User: The target is a phage tail assembly protein from Streptomycetaceae, possibly a single domain of it.

Target sequence: MAKLNVADLRSEAATRYAALELETEDGRTIVLRNLLRLDDAARKTAQALLGAFAKKASGKGGKGKESTDDLAELDAQERAITDFLLLVADDTEALRDLLADFDLALKMALVEHWTEATQPGEAQRSAS

Starting nanobody, numbered sequentially along the chain: QVQLQESGGGLVQPGGSLRLSCAASGSISSRSMVGWYRQAPGKQREPVAISFSEILIWYAEPVKGRFTISRDNAQNKVYLQMNSLKPEDTAVYYCWLRRFSGLLGSWGQGTQVTVSS

Here is the predicted structure of the unmutated complex.
């Protein structure tokens, strides 16, 4: 007979589907949650953001305008990244304040670190 | 720079199925968005299916329930299973990949799908 304690299951999920803890320069901690730890409403919002990003990334301009401007694509990417990070954050206002000083390169680097911390499909080392 | 090559397109009757494959020359990691776009003659290229991760996937409304995107990161492959095909699905289908840390995505050369009696 196998037994499973719900408290142990919760602890396992917290470890297995870890978040990224972002420590700000002034000592605050912002938690960027794992996708599997979002509630249903937040996951539906994330899906809508992905769709909006996909439409703008088509390379032909989203509103029927013929735009091959790579700068417009980068602006759409930056907005999508920002909205996504805010969605997964535990403290949206603290993150918004921090991101106000970030350029696109920093936002992209943050998404990459978040992905590494929360997507265990690569050859990750546990307890890294 | 990742190079992408699609295959599996062709002519199929309405109601039929096709499976598109996309081979990437570089690593597809969990840090990559992958997807399929399509472009019908005289129309703008439009997204069909985008995968952010194994659990966050977006489908365009006309293809929901009929198309399934999947990825095999170990094999550097992306797939699109297309069922219950309709004449309006006729288009050139493009594979797309973008790393989260990258500035722009990479596009394949496209594969033609024609749904006709």

Expert: All structures and binding effects discussed here are inferred by computation, not observed.

User: The first round puts phenylalanine in place of Leu104, a binder CDR3 residue that only grazes the target's Glu73. What happens?

Expert: The mutation is predicted to be helpful and is carried forward. Phe104 lies against the target's Asp70, Glu73 and Leu74, so the broader ring probably covers a stretch of helix that leucine hardly reaches.

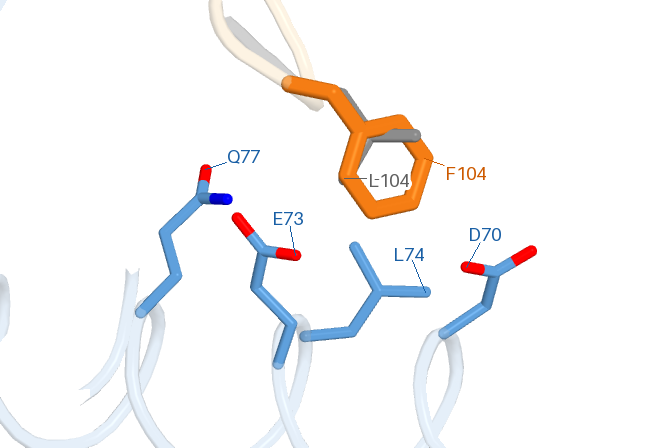
Phenylalanine in place of Leu104 near Asp70, Glu73, Leu74 and Gln77, with the old side chain gray, the new one orange and target residues blue. The close-ups each come from a single predicted structure, whose polar contacts are dashed; the description keeps to bonds found in a majority of the models.

User: What about methionine in place of that Phe104, plus phenylalanine in place of CDR1's Met33, which rests on the target's Phe53?

Expert: This pair is inferior by the score. Phe33 still meets the target's Phe53, but Met104 has no lasting contact. Losing the ring at 104 is a plausible cause, though the two mutations aren't separated.

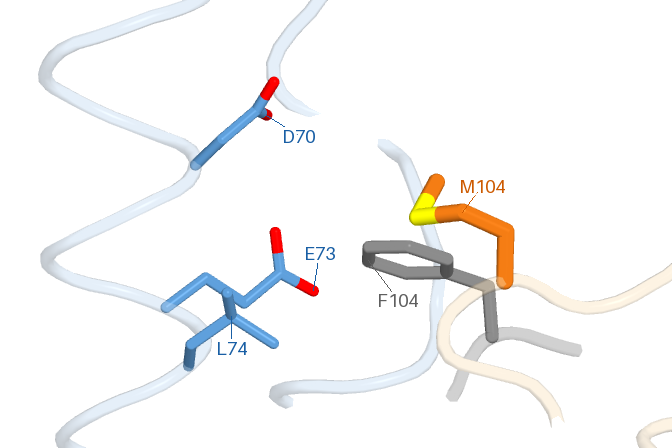
Methionine in place of Phe104, near the target's Asp70, Glu73 and Leu74.

User: And tyrosine in place of Phe100, which sits in CDR3 against the target's Thr115?

Expert: This is expected to be a stronger binder and becomes the best design so far. The pose shifts, and Tyr100 meets the target's Met108, Val111 and Glu112. A ring with a polar tip may suit this partly greasy, partly charged helix face, although no hydrogen bond from the hydroxyl appears.

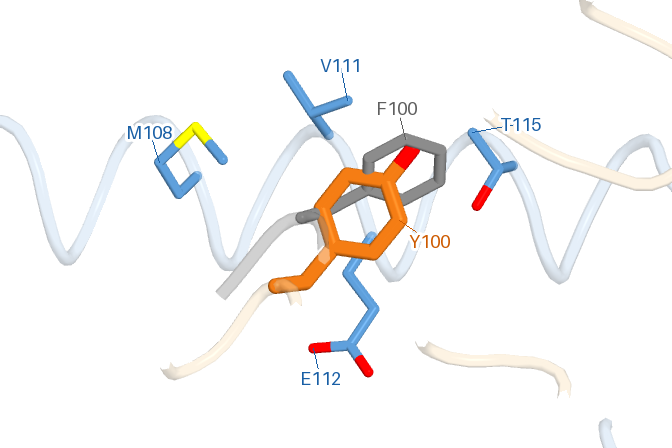
Tyrosine in place of Phe100, near the target's Met108, Val111, Glu112 and Thr115.

User: In CDR2, Ile57 hydrogen-bonds through its backbone to the target's Gln47. How does leucine in place of Ile57 fare?

Expert: It is predicted to be harmless but no real gain, so it isn't kept. Leu57 makes the same bond, as one might expect of a contact that uses the main chain.

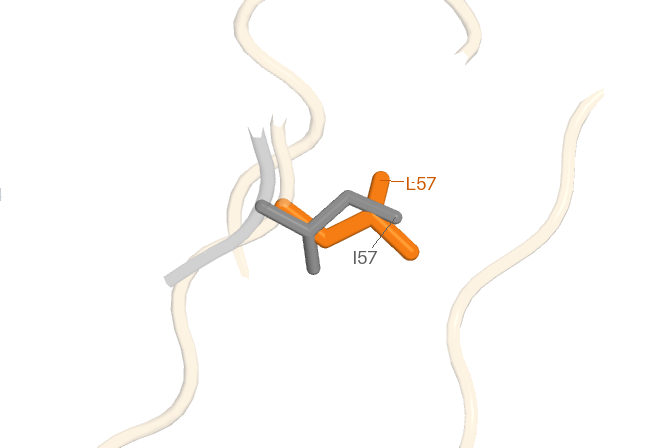
Leucine in place of Ile57, with no target residue close enough to draw.

User: Next comes phenylalanine in place of Tyr100, with glutamine in place of CDR2's Leu56, which touches the target's Leu50 and Trp114.

Expert: The modelled interface deteriorates sharply. Gln56 lies on the target's Leu35 and Leu50, and Phe100 on its Val111 and Thr115. A polar amide probably fits poorly among leucines, but undoing the tyrosine may contribute too.

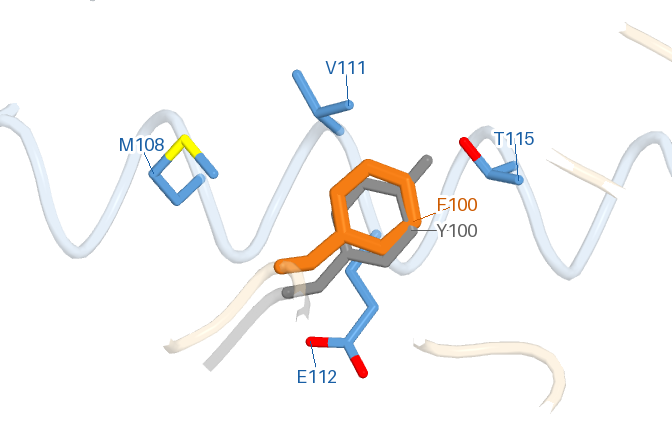
Phenylalanine in place of Tyr100, near the target's Met108, Val111, Glu112 and Thr115.

User: Arg31 in CDR1 forms salt bridges with the target's Glu112 and Glu116. What does histidine in place of Arg31 do?

Expert: The calculation disfavors it. The pose moves, and His31 touches the target's Thr115 and Glu116 without either salt bridge. Shorter and mostly uncharged, histidine is probably a poor partner for the two glutamates.

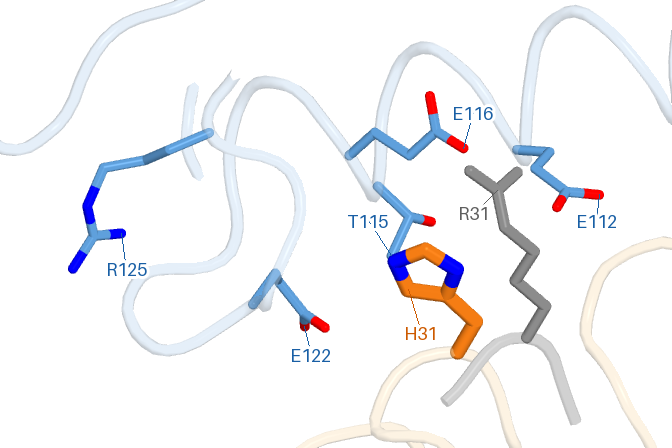
Histidine in place of Arg31, near the target's Glu112, Thr115 and Glu116.

User: How about histidine in place of Tyr100, the ring on the target's Met108, Val111 and Glu112?

Expert: That is expected to be a much weaker binder. Of those three target residues, His100 keeps only Glu112, suggesting that a smaller, more polar ring cannot cover the hydrophobic part of the patch.

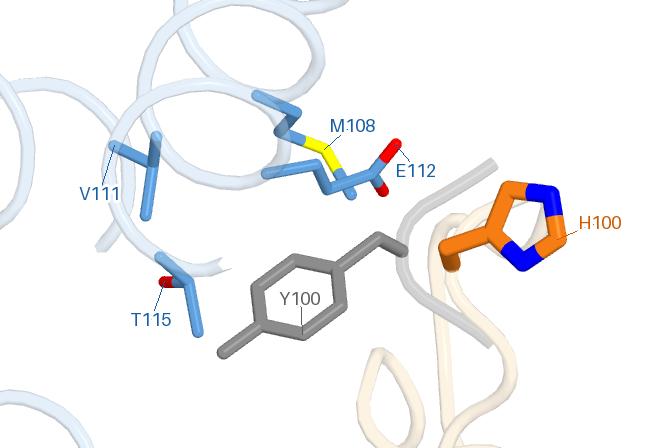
Histidine in place of Tyr100, near the target's Met108, Val111, Glu112 and Thr115.

User: Consider lysine in place of the salt-bridging Arg31, and serine in place of CDR3's Arg98, which hydrogen-bonds to the target's Gln77.

Expert: Together they are predicted to be very harmful. In a shifted pose, Lys31 only brushes the target's Glu112 and Ser98 holds no steady contact. Positive charge alone doesn't preserve the bridges here, perhaps because arginine's forked tip matters, but either mutation could drive the loss.

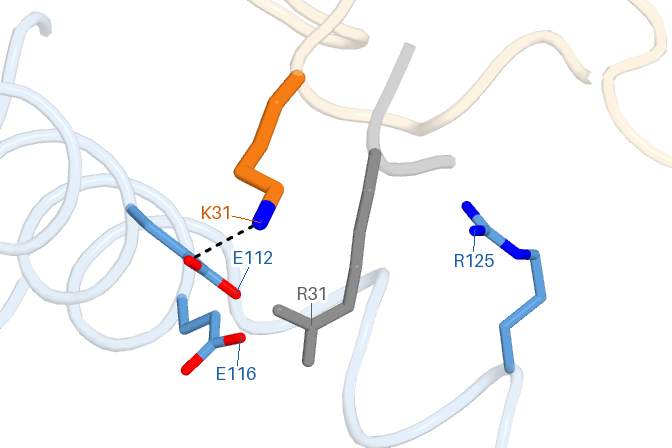
Lysine in place of Arg31, near the target's Glu112, Glu116 and Arg125.

User: What if glutamine goes in place of Arg31 and asparagine in place of Tyr100? Both original residues touch the target's Glu112.

Expert: The result is far inferior by the score. Gln31 rests on that glutamate and Asn100 hydrogen-bonds to it. These neutral amides apparently cannot make up for the missing salt bridges and aromatic packing.

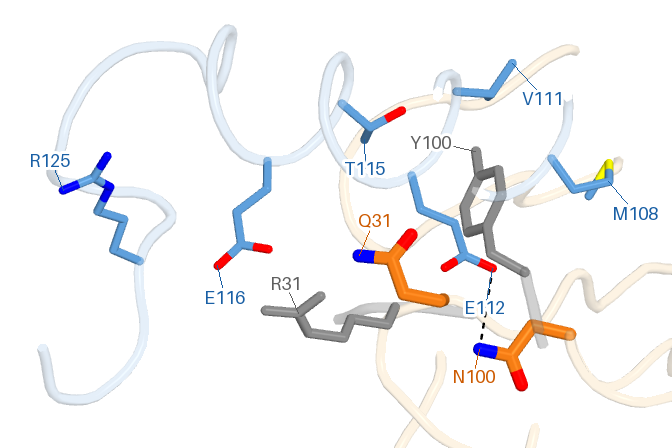
Asparagine in place of Tyr100 and glutamine in place of Arg31, near the target's Met108, Val111, Glu112 and Glu116.

User: CDR2's Glu54 sits near a like charge, the target's Glu122. What about glutamine in place of Glu54, with histidine in place of Ile57, whose backbone bonds to the target's Gln47?

Expert: The pair is disfavored by the calculation. Gln54 removes the charge conflict but scarcely meets the target's Gln119 and Glu122, while His57 loses the backbone bond. That loss may outweigh any relief from repulsion.

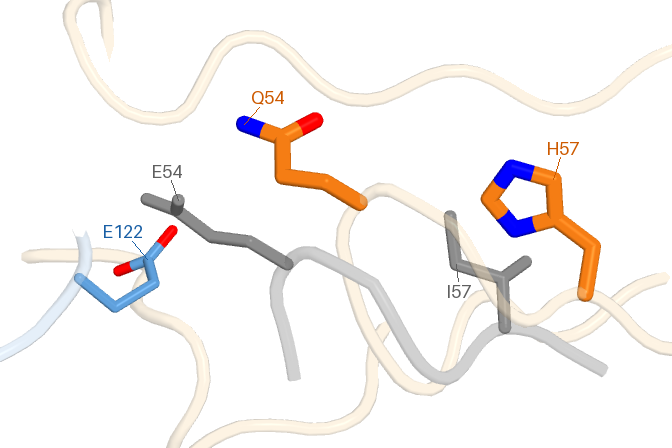
Glutamine in place of Glu54 and histidine in place of Ile57, with the target's Glu122.

User: Now threonine in place of Ser32, a CDR1 residue with no stable target contact, and phenylalanine in place of Tyr100 on the target's Met108 patch.

Expert: The modelled interface deteriorates. Thr32 also stays clear of the target, and Phe100 meets the target's Val111, Glu112 and Thr115 but not Met108, in an altered pose. This fits the earlier preference for tyrosine without clearing the threonine.

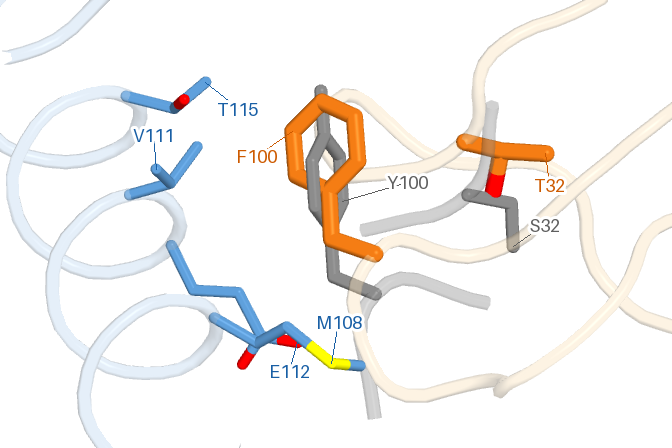
Phenylalanine in place of Tyr100 and threonine in place of Ser32, near the target's Met108, Val111, Glu112 and Thr115.

User: Trp58 in CDR2 spans the target's Gln47, Leu50, Gly51 and Ala54, and hydrogen-bonds to the backbone of that Gln47. What follows from threonine in place of Trp58?

Expert: A much weaker binder is expected. The pose changes, and Thr58 reaches only the target's Gln47 and Leu50, with no hydrogen bond. Glycine and alanine probably leave a shallow space on the helix that a broad indole can fill and threonine cannot.

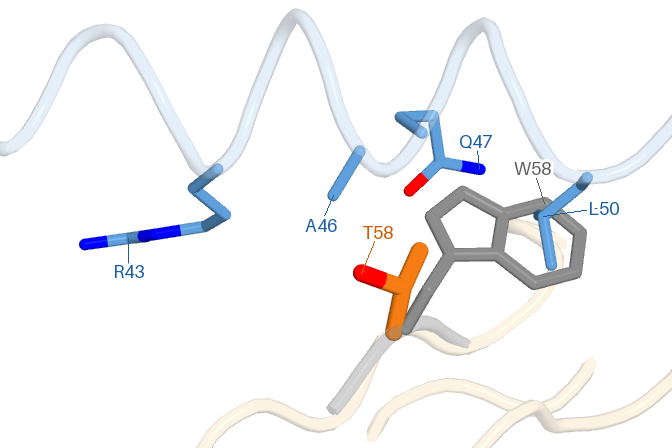
Threonine in place of Trp58, with the old binder laid onto the new pose, near the target's Arg43, Ala46, Gln47 and Leu50.

User: And methionine in place of Phe52, the CDR2 ring against the target's Leu50 and Phe53?

Expert: It is predicted to be harmful. Met52 gives up both partners for the target's Phe84 as the binder repositions. Being hydrophobic seems insufficient here; the flat, rigid ring probably fits better.

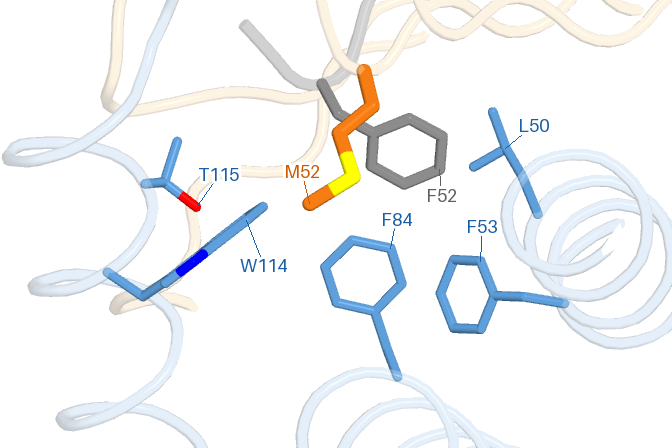
Methionine in place of Phe52, near the target's Leu50, Phe53, Phe84 and Trp114.

User: What about methionine in place of the salt-bridging Arg31, plus alanine in place of its neighbor Ser30, which has no lasting target contact?

Expert: This design is inferior by the score. With the pose shifted, Ala30 touches the target's Gln119 and Glu122, and Met31 its Glu112, Thr115 and Glu116. The added packing probably fails to repay the lost charge pairing.

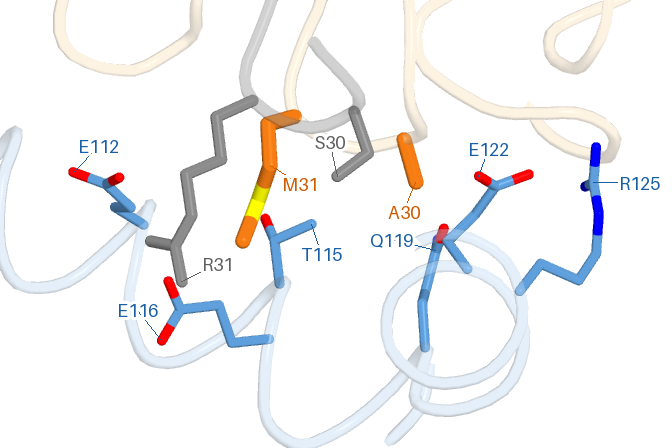
Methionine in place of Arg31 and alanine in place of Ser30, near the target's Glu112, Glu116, Gln119 and Glu122.

User: Take serine in place of CDR2's Ile55, which leans on the target's Gln119, along with leucine in place of Ile57, the backbone partner of the target's Gln47.

Expert: The modelled interface improves, and both mutations enter the best design so far. Ser55 meets the target's Pro120, Leu57 keeps its bond, and the binder's Glu54 no longer crowds the target's Glu122. The binder's Arg98 also gains a hydrogen bond to the backbone of the target's Ala57. Since Leu57 alone made little difference, serine probably drives the gain, alone or with the leucine. A small polar residue may sit more easily beside this target loop.

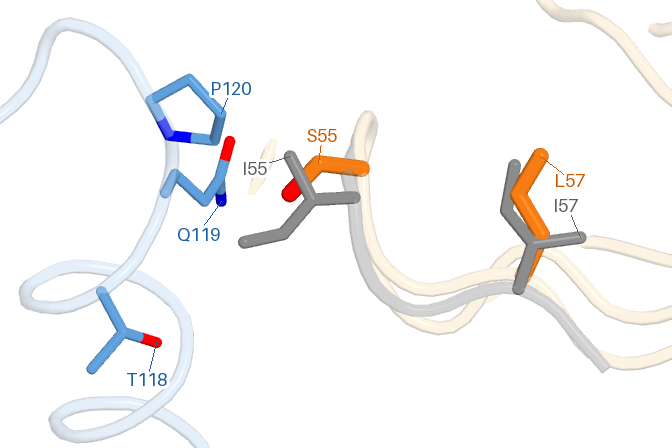
Serine in place of Ile55 and leucine in place of Ile57, near the target's Thr118, Gln119 and Pro120.

User: Tyr100 now contacts the target's Met108 and Glu112. How does lysine in place of Tyr100 do?

Expert: The calculation strongly disfavors it. Lys100 forms a salt bridge with the target's Glu112 but leaves its Met108, and contacts at binder positions 31, 55 and 57 drop away. Ring packing appears to be worth more here than an extra charge pair.

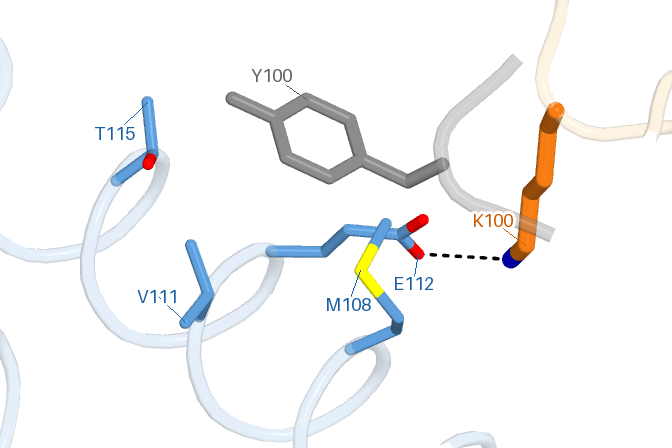
Lysine in place of Tyr100, near the target's Met108, Val111, Glu112 and Thr115.

User: Ser53 in CDR2 just skims the target's Thr115 and Gln119. What does tyrosine in place of Ser53 bring?

Expert: It is predicted to be very harmful. Tyr53 settles against the target's Glu112 and Thr115, but the binder's Ser55, Leu57 and Trp58 each lose a contact. The bulky ring may push the rest of the loop out of position.

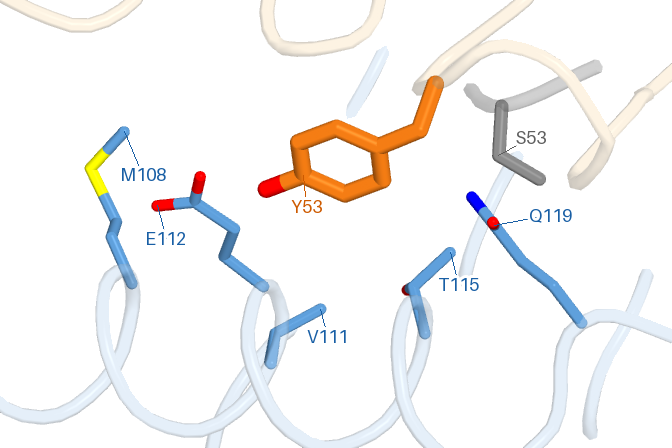
Tyrosine in place of Ser53, near the target's Glu112, Thr115 and Gln119.

User: And aspartate in place of Glu54, now only grazing the target's Gln119, with phenylalanine in place of Tyr100 on the target's Met108 and Glu112?

Expert: This is expected to be a weaker binder. Asp54 has no steady contact, and Phe100 keeps both of tyrosine's partners, so the contacts don't readily explain the drop. The missing hydroxyl could matter, but so could the shorter acid.

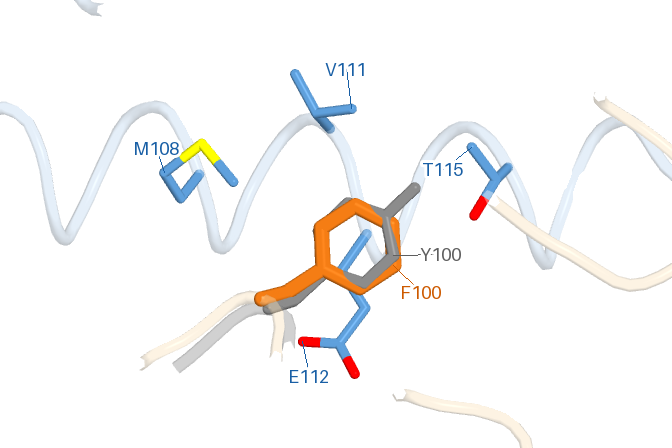
Phenylalanine in place of Tyr100, near the target's Met108, Val111, Glu112 and Thr115.

User: Which design is best overall, and what does this target want from a binder?

Expert: The best carries Ser55, Leu57, Tyr100 and Phe104. It is far superior to the start by the score, and its interface is predicted with confidence.

Final sequence: QVQLQESGGGLVQPGGSLRLSCAASGSISSRSMVGWYRQAPGKQREPVAISFSESLLWYAEPVKGRFTISRDNAQNKVYLQMNSLKPEDTAVYYCWLRRYSGLFGSWGQGTQVTVSS

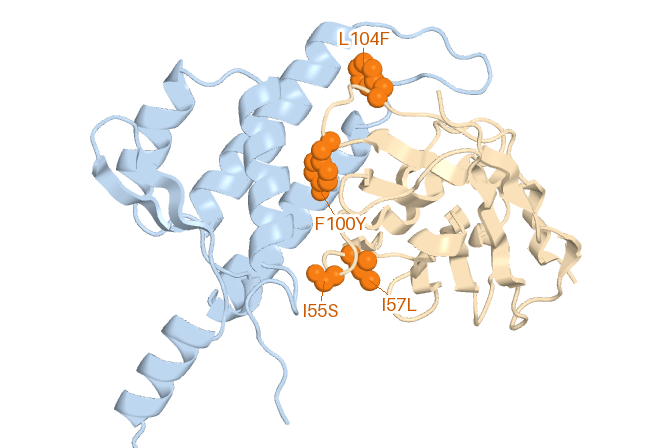
The whole final complex, with the target pale blue, the binder pale orange and side chains that differ from the start as orange spheres.

The predictions favor aromatic side chains laid against the target's helices. The binder's Trp58 covers the target's Gln47 to Ala54 face, and its Phe52 meets the target's Leu50 and Phe53. In CDR3, tyrosine at 100 suits the target's Met108 and Glu112, and phenylalanine at 104 its Asp70, Glu73 and Leu74.

They also favor arginine at binder position 31, facing the target's Glu112 and Glu116, small residues at 53 and 55, and leucine or isoleucine at 57 with its backbone bond intact. The binder's Leu56 and Arg98 look worth keeping, though each is changed only alongside another mutation.

They disfavor trading the rings for smaller or flexible side chains, giving up the salt bridges of the binder's Arg31, and adding bulk at binder position 53, even when the replacement makes a new contact of its own.